# Tuning a nanobody against a peptide deformylase

The target was a peptide deformylase, or possibly one domain of it, from an unclassified Candidatus Omnitrophota bacterium. The binder was a 116-residue nanobody. All structures here were modeled, so every effect on binding is a prediction rather than a measurement.

Target sequence: MKLRIHFWGEKILRRKCRRVKDVDDDIRMILGEMYSLMRVSDGIGLAANQAGVDLRLIVIQIKSNIFKLVNPKIIKREGSIKIEEGCLSFPGITLGIKRAGKVWVSSLDENGSPIDIEADGILAVALQHEIDHINGVVFIDRVSFLERLKLKNKLKEIRKMAEHAAQKSEQ

Starting nanobody: QVQLQESGGGLVQAGGSLRLSCVASGRSISDLVMVWFRQAPGKERKFVAAIGSSTINYAESVKGRFTISRDNAKNTVHLQMNSLKPEDTAVYYCHSGRPWFQSDYWGKGTQVTVSS

The two are predicted to dock like this:
């Protein structure tokens, strides 16, 4: 019904999300609510499991270009780029992460029609980041042990936020 | 709210150097990505260089000639521009944003003119 951001420590972030069988009005409503949640949170991307939904859905907006993708899959990767990433599920954390510089993504759109996306730059990074989410992979998995160790106190604080948020949403 | 003020622009002969500065106020730059863009007359605004907490990136056209750096204590980002060419003539803009967020901030720009 009403979606919220799930934070690091909540189990849904580690779930490999289920494929969508049919793109129907319920799927379109979820994508719309995910997009609204992403926009209210001032984010450029959001995966369904970050919103508490165990389905392979992602939304991304770069400038005026909006992507609402169902069952997205990276079919080819090329090159390398390292840019600063953030994540709505990890407030206050930014990390420089190495990603493919160009990706080809196969997906369905919100009407269930096949779509192919050839992306570079920030869109390529966003696609990889959000597809990681629906595979249960978070961006702190992509940094070294030493870098992750530096985050220990911040991650502990986020886990406390996650516990509090989960308790409130039980009713 | 972040406010950005560029300085250090001016007229220089080809082969010369300039150092641009961007002072930020309203927020520490330590968790921002700070970016230099430039806009030549009649052209689109183009990426020049970016510096984050652990990343530095340059446009291919400026690699080896330009160096971006920052001084967190003074809340300032610098662009050292060496071996300047007439095609580097542009208004240079400082930009800041948090990674993964839509909201961003722009300075008013500083003119760089490279004469042949």
């Amino acid at each position: 019904m009403k979606l919220r951001i799930h934070f690091w420590g909540e189990k849904i972030l580690r779930r490999k999300c289920r494929r969508v069988k049919d793109v129907d009005d319920d799927i379109r409503m979820i994508l719309g609510e995910m997009y609204s949640l992403m926009r209210v949170s001032d984010g450029i991307g959001l995966a369904a499991n970050q919103a508490g939904v165990d389905l392979r859905l992602i939304v991304i907006q770069i400038k005026s270009n909006i992507f609402k993708l169902v069952n997205p899959k990276i079919i080819k990767r090329e090159g390398s780029i390292k840019i600063e990433e953030g994540c709505l599920s990890f407030p206050g954390i930014t990390l420089g992460i190495k990603r493919a510089g160009k990706v080809w993504v196969s997906s369905l759109d919100e009407n269930g029609s096949p779509i192919d996306i050839e992306a570079d730059g920030i869109l390529a990074v966003a696609l990889q980041h959000e597809i990681d989410h629906i595979n249960g992979v978070v961006f702190i998995d992509r940094v070294s042990f030493l870098e992750r160790l530096k985050l220990k106190n911040k991650l502990k604080e986020i886990r406390k936020m996650a516990e509090h948020a989960a308790q409130k949403s039980e009713q | 709210q972040v406010q950005l003020q560029e300085s250090g622009g001016g007229l220089v002969q080809a082969g010369g150097s300039l150092r641009l500065s961007c002072v930020a106020s309203g927020r520490s730059i330590s968790d921002l990505v700070m970016v230099w863009f430039r806009q030549a007359p009649g052209k689109e605004r183009k990426f020049v260089a970016a510096i984050g907490s652990s990343t530095i990136n340059y446009a291919e056209s400026v690699k080896g000639r330009f160096t971006i750096s920052r001084d967190n204590a003074k809340n300032t980002v610098h662009l050292q521009m060496n071996s300047l060419k007439p095609e580097d003539t542009a208004v240079y803009y400082c930009h800041s944003g948090r990674p993964w967020f839509q909201s961003d901030y722009w300075g008013k720009g500083t003119q760089v003119t490279v004469s042949s």

Residues are numbered sequentially along each chain, not by an antibody scheme.

The starting design sat mainly on two of its loops. In CDR2, Ser53, Ser54 and Thr55 hydrogen-bonded to Glu84 on a target strand. In CDR3, Trp100 lay between target loops and a helix, while Phe101, Gln102 and Ser103 gathered around the target's Asp42. Each variant was made from the best design so far and compared with it.

## 1. V33A

The nanobody's Val33, in CDR1, packed on the target's Glu84. Under V33A, predicted affinity went down sharply.

The variant had no reliable bound pose. Alanine lacks valine's branching methyl groups and may have left Glu84 poorly supported. Valine stayed.

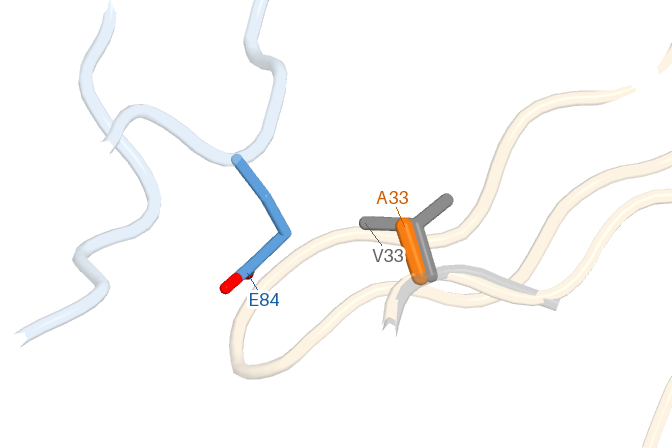
V33A near target Glu84, laid onto the earlier design's pose, with the old side chain gray, the new one orange and target residues blue. The close-ups each come from a single predicted structure, whose polar contacts are dashed; only those that persist from model to model count as bonds in the text.

## 2. T55W

Thr55, in CDR2, packed along target Lys82, Ile83 and Glu84, and hydrogen-bonded to Glu84 through both backbone and side chain. Given T55W, predicted binding dropped steeply.

No convincing complex emerged. Tryptophan lacks the hydroxyl and was probably too bulky to lie so close to the strand. Threonine was retained.

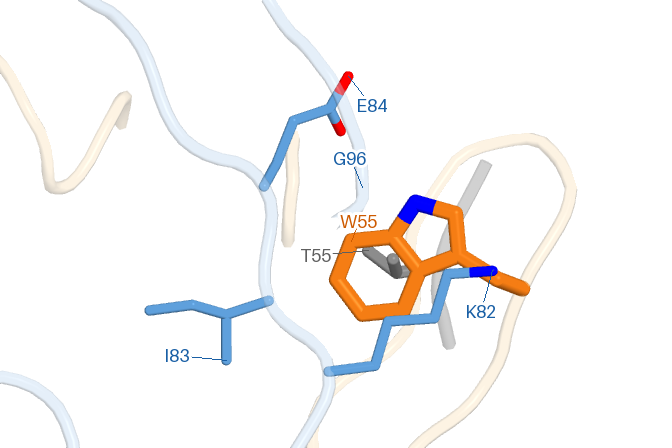
T55W beside target Lys82, Ile83, Glu84 and Gly96.

## 3. S103G

Ser103, in CDR3, hydrogen-bonded to the target's Asp42 with its backbone and its hydroxyl. With S103G, the complex was predicted to form far less readily.

The binder's placement became uncertain. Glycine removes a donor well suited to a carboxylate and may also have loosened the loop. Serine remained.

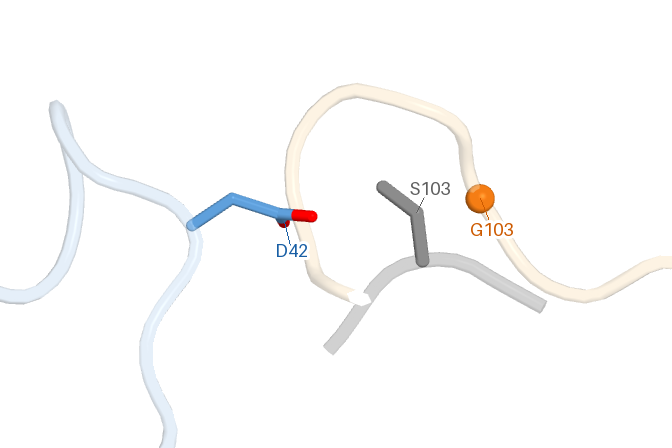
S103G near target Asp42, laid onto the earlier design's pose.

## 4. G52T

Gly52, in CDR2, only grazed the target's Glu84. Under G52T, computed affinity fell a long way.

No dependable pose was found. A branched side chain here may have crowded the neighboring CDR2 residues that held Glu84. The mutation was dropped.

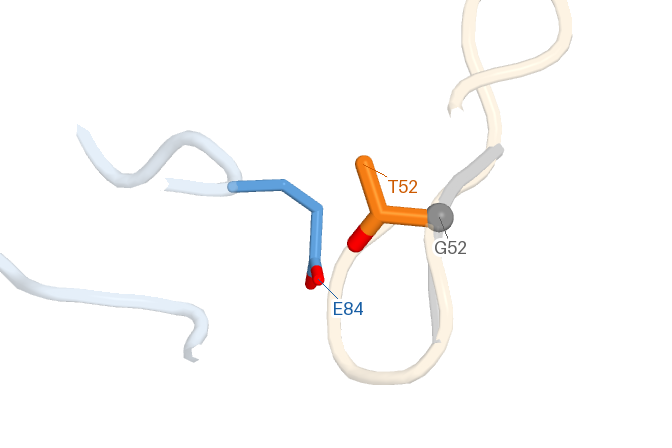
G52T near target Glu84, laid onto the earlier design's pose.

## 5. W100H

Trp100, in CDR3, packed on target Ile44, Glu85, Gly86, Val125, Ala126 and His129. It also hydrogen-bonded to Glu130 and, backbone to backbone, to Ile44. Given W100H, modeled binding weakened greatly.

The model did not settle on a binding mode. Histidine can donate a hydrogen bond, but its smaller, more polar ring probably could not fill this pocket. Tryptophan stayed.

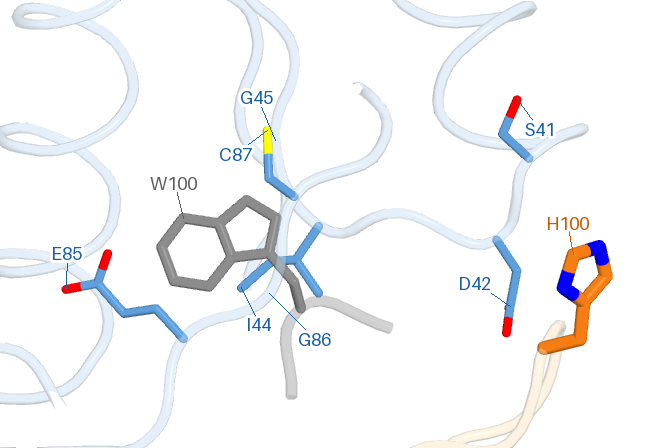
W100H laid onto the earlier design's pose, with target residues including Ile44, Glu85 and Gly86.

## 6. W100Q

Glutamine was next to replace Trp100, whose ring spanned the space from the target's Ile44 to His129. With W100Q, the complex was expected to form much less readily.

The pose was again unreliable. As with histidine, a hydrogen-bond donor apparently could not substitute for the broad indole surface. This variant was set aside.

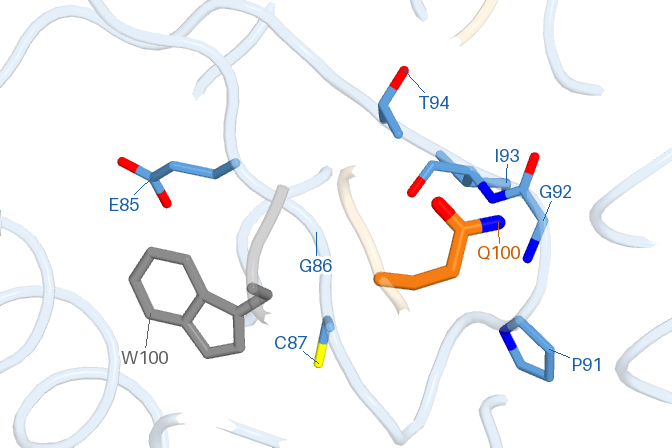
W100Q laid onto the earlier design's pose, with target residues including Glu85, Gly86 and Cys87.

## 7. G52S

This variant put serine, smaller than threonine, at the nanobody's Gly52, on the fringe of target Glu84. Under G52S, predicted affinity went down heavily.

No trustworthy arrangement resulted. Serine is unbranched, so branching alone seemed not to explain the threonine result. Glycine was kept.

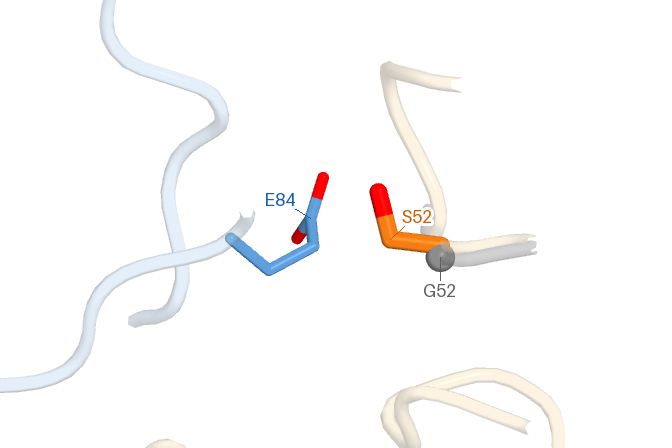
G52S near target Glu84, laid onto the earlier design's pose.

## 8. G52A

Alanine added just a methyl group to the nanobody's Gly52, which lightly brushed target Glu84. Given G52A, computed binding dropped sharply.

This variant also lacked a credible pose, and glycine stayed. Together, the substitutions suggested that the position had no room for a side chain, or needed a backbone shape that glycine adopts most easily.

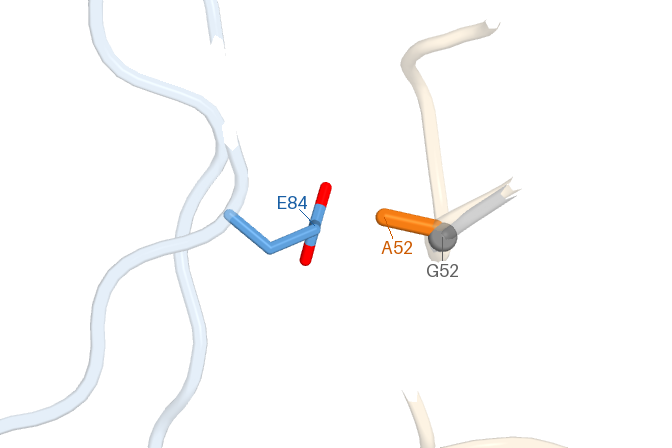
G52A near target Glu84, laid onto the earlier design's pose.

## 9. N57D

Asn57, in CDR2, hydrogen-bonded to the backbone of the target's Lys82. With N57D, the complex was predicted to form far less readily.

Its geometry could not be established. Aspartate has asparagine's shape but lacks its amide donor, and the negative charge may have been unwelcome near the target's Glu84. The starting design remained the best so far.

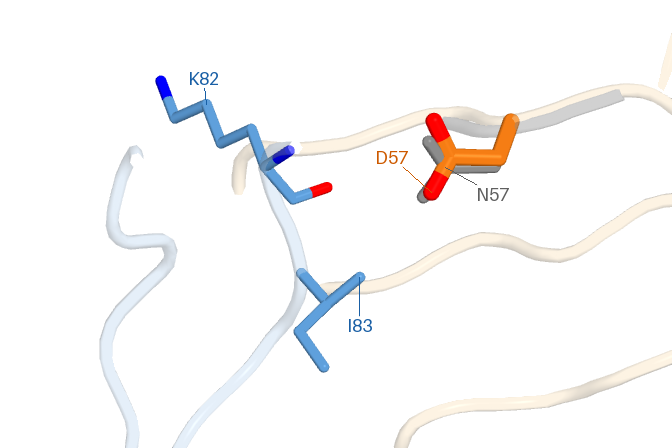
N57D near target Lys82 and Ile83, laid onto the earlier design's pose.

## 10. F101Y

Phe101, in CDR3, packed on the target's Asp42 and Leu88. Under F101Y, predicted affinity went up substantially.

Tyr101 packed on the same residues, and the nanobody's Ser53 gained a backbone hydrogen bond to target Glu84. The added hydroxyl may have suited this partly polar site, but it had no identified partner, so the contacts only partly explained the gain. F101Y was carried forward.

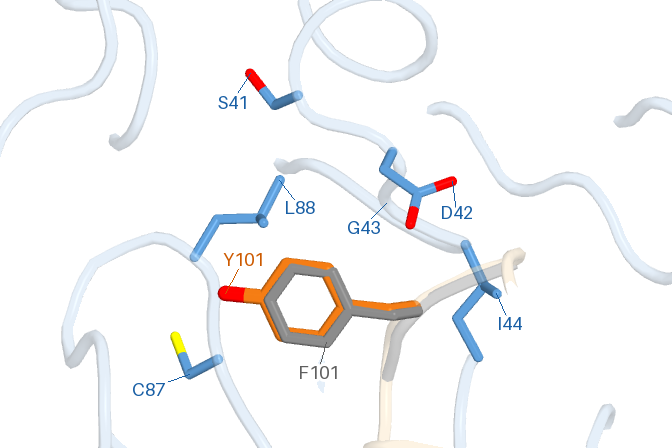
F101Y among target residues including Asp42, Ile44 and Leu88.

## 11. D31E

Asp31, in CDR1, made only marginal contact with the target's Thr94. Given D31E, modeled binding stayed about level.

Glu31 skimmed target Gly92 and Thr94. At this edge of the interface, the same charge on a longer side chain probably made little difference. The mutation was not adopted.

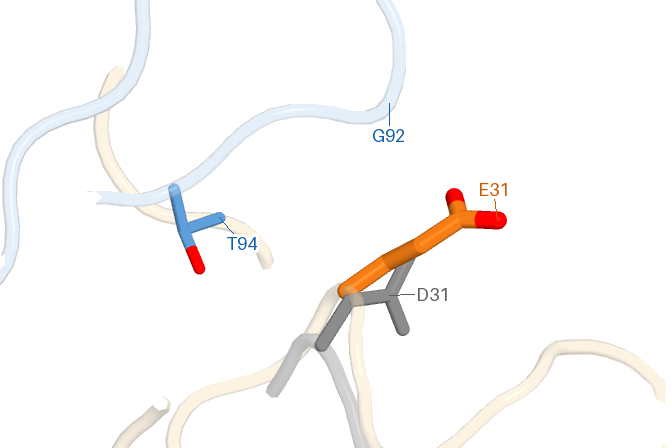
D31E beside target Gly92 and Thr94.

## 12. G97Y

Gly97, near the base of CDR3, had no lasting contact with the target. With G97Y, the complex was predicted to form more readily.

Tyr97 made no steady contact either, and the nanobody's Thr55 lost its packing on target Ile83, so contacts did not explain the improvement. Tyrosine may have braced CDR3 from within the binder. G97Y joined F101Y in the best design so far.

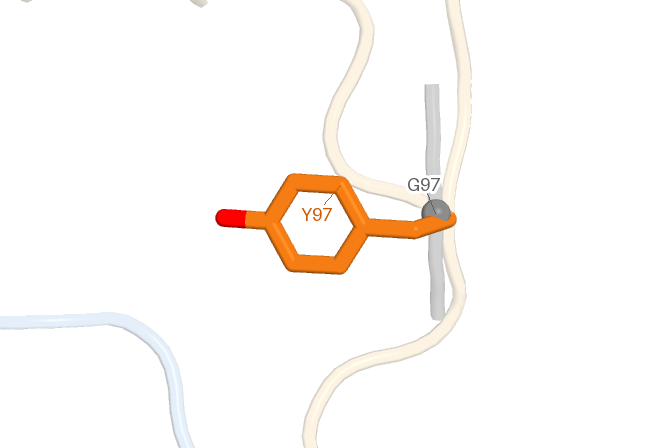
G97Y, with no target residue close enough to be drawn.

## 13. V33M

The nanobody's Val33, packed against target Glu84, was now changed to methionine. Under V33M, computed affinity held roughly steady.

Met33 also packed on Glu84. Alongside the alanine result, this suggested that the position needed some nonpolar bulk but was flexible about its shape. Valine was retained.

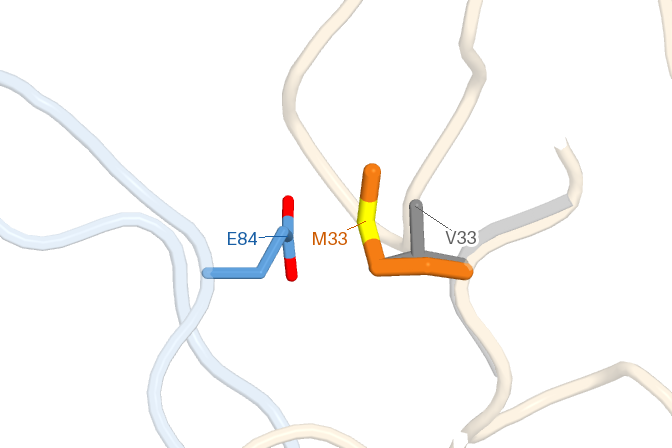
V33M beside target Glu84.

## 14. P99S

Pro99, in CDR3, packed on the target's Glu84, Glu85 and Thr94. Given P99S, predicted binding dropped steeply.

Ser99 still packed on both glutamates and added a hydrogen bond to Glu84's backbone. However, it lost Thr94, and the nanobody's Trp100 lost a contact it had by then made with target Cys87. Proline's rigid ring probably helped position that tryptophan, which the new bond could not make up for. Proline stayed.

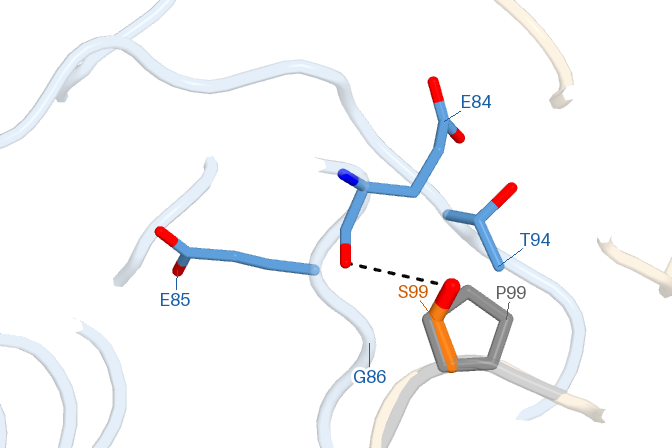
P99S beside target Glu84, Glu85, Gly86 and Thr94.

## 15. P99F

Phenylalanine offered a larger nonpolar surface in place of the nanobody's Pro99, which rested on target Glu84, Glu85 and Thr94. With P99F, the complex was expected to form much less readily.

No well-defined pose emerged. Like serine, phenylalanine gave up proline's backbone constraint, and its size may have added crowding. The variant was discarded.

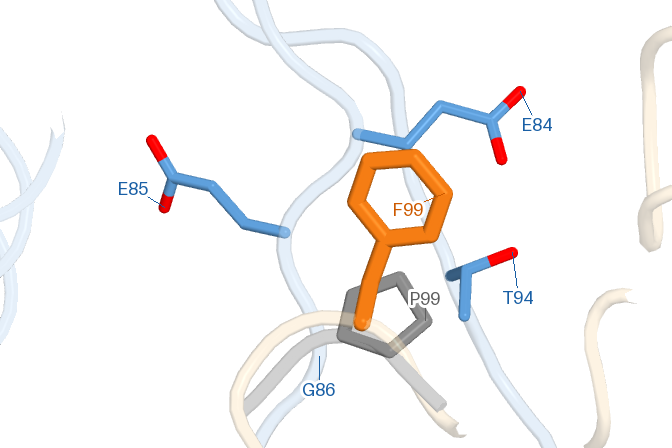
P99F beside target Glu84, Glu85, Gly86 and Thr94.

## 16. Q102N

Gln102, in CDR3, packed on target Asp42 and Ile44. It hydrogen-bonded backbone to backbone with Asp42, and through its side chain to the backbones of Gly43 and Gln61. Under Q102N, predicted affinity went up.

Asn102 kept the bonds to Asp42 and Gly43 but lost the packing and the link to Gln61. The nanobody's Ser53 gained packing on target Thr94. The shorter amide may have reached Gly43 with less strain, though the contacts alone did not account for the gain. Q102N was carried forward.

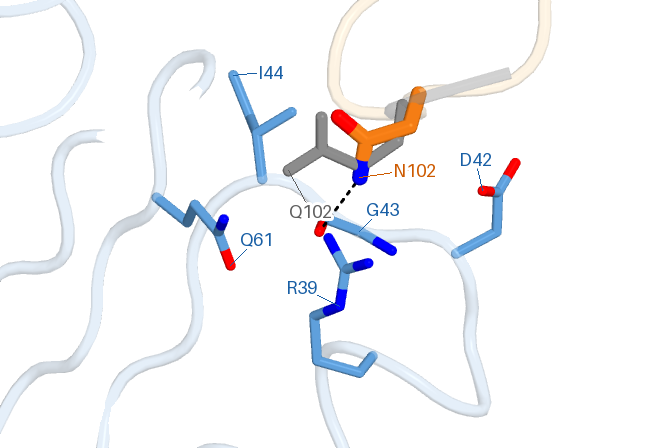
Q102N among target residues including Asp42, Gly43, Ile44 and Gln61.

## 17. W100Y

Tyrosine replaced the nanobody's Trp100, which filled the pocket lined by target Ile44, Glu85, Gly86, Cys87, Val125, Ala126 and His129 and hydrogen-bonded to Glu130. Given W100Y, modeled binding fell greatly.

Tyr100 kept the hydrogen bonds to Ile44 and Glu130 and added one to Ala126's backbone. It gained packing on Gly45 and Glu130 but lost Glu85, Cys87 and Val125. As with histidine and glutamine, polar bonding apparently could not replace the indole's fit. Tryptophan was kept.

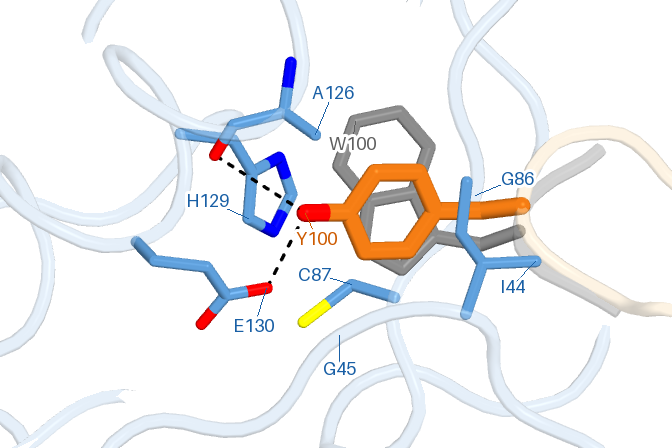
W100Y among target residues including Ile44, Gly86, Ala126, His129 and Glu130.

## The best design overall

The best design carried G97Y+F101Y+Q102N, all in CDR3. It was predicted to bind far better than the starting nanobody, and its interface was modeled with confidence.

Final nanobody: QVQLQESGGGLVQAGGSLRLSCVASGRSISDLVMVWFRQAPGKERKFVAAIGSSTINYAESVKGRFTISRDNAKNTVHLQMNSLKPEDTAVYYCHSYRPWYNSDYWGKGTQVTVSS

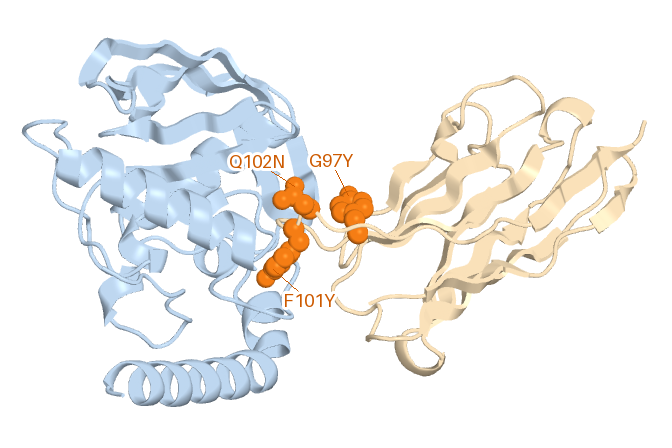
The whole final complex, with the target pale blue, the binder pale orange and the side chains that differ from the start as orange spheres.

## What this target wants from a binder

The predictions favored a tryptophan at binder position 100, filling the pocket between target Ile44, Cys87 and His129 and hydrogen-bonding to Glu130, with a proline just before it. Along the target's Asp42 loop, they favored tyrosine at 101, a short amide at 102 and serine's hydroxyl at 103. Tyrosine at 97 helped without steadily touching the target.

The other anchor was the target's Glu84, held by hydrogen bonds from the binder's Ser53, Ser54 and Thr55. Around it, the models favored glycine at 52 and valine or methionine at 33. Asparagine was preferred over aspartate at 57, although its bond to target Lys82 was absent from the final model. Position 31 accepted either acidic residue.

The predictions argued against adding a side chain at 52, bulk at 55 or negative charge at 57, and against trimming 33 or 103. They also disfavored giving up Pro99 or Trp100, even in exchange for a new hydrogen bond.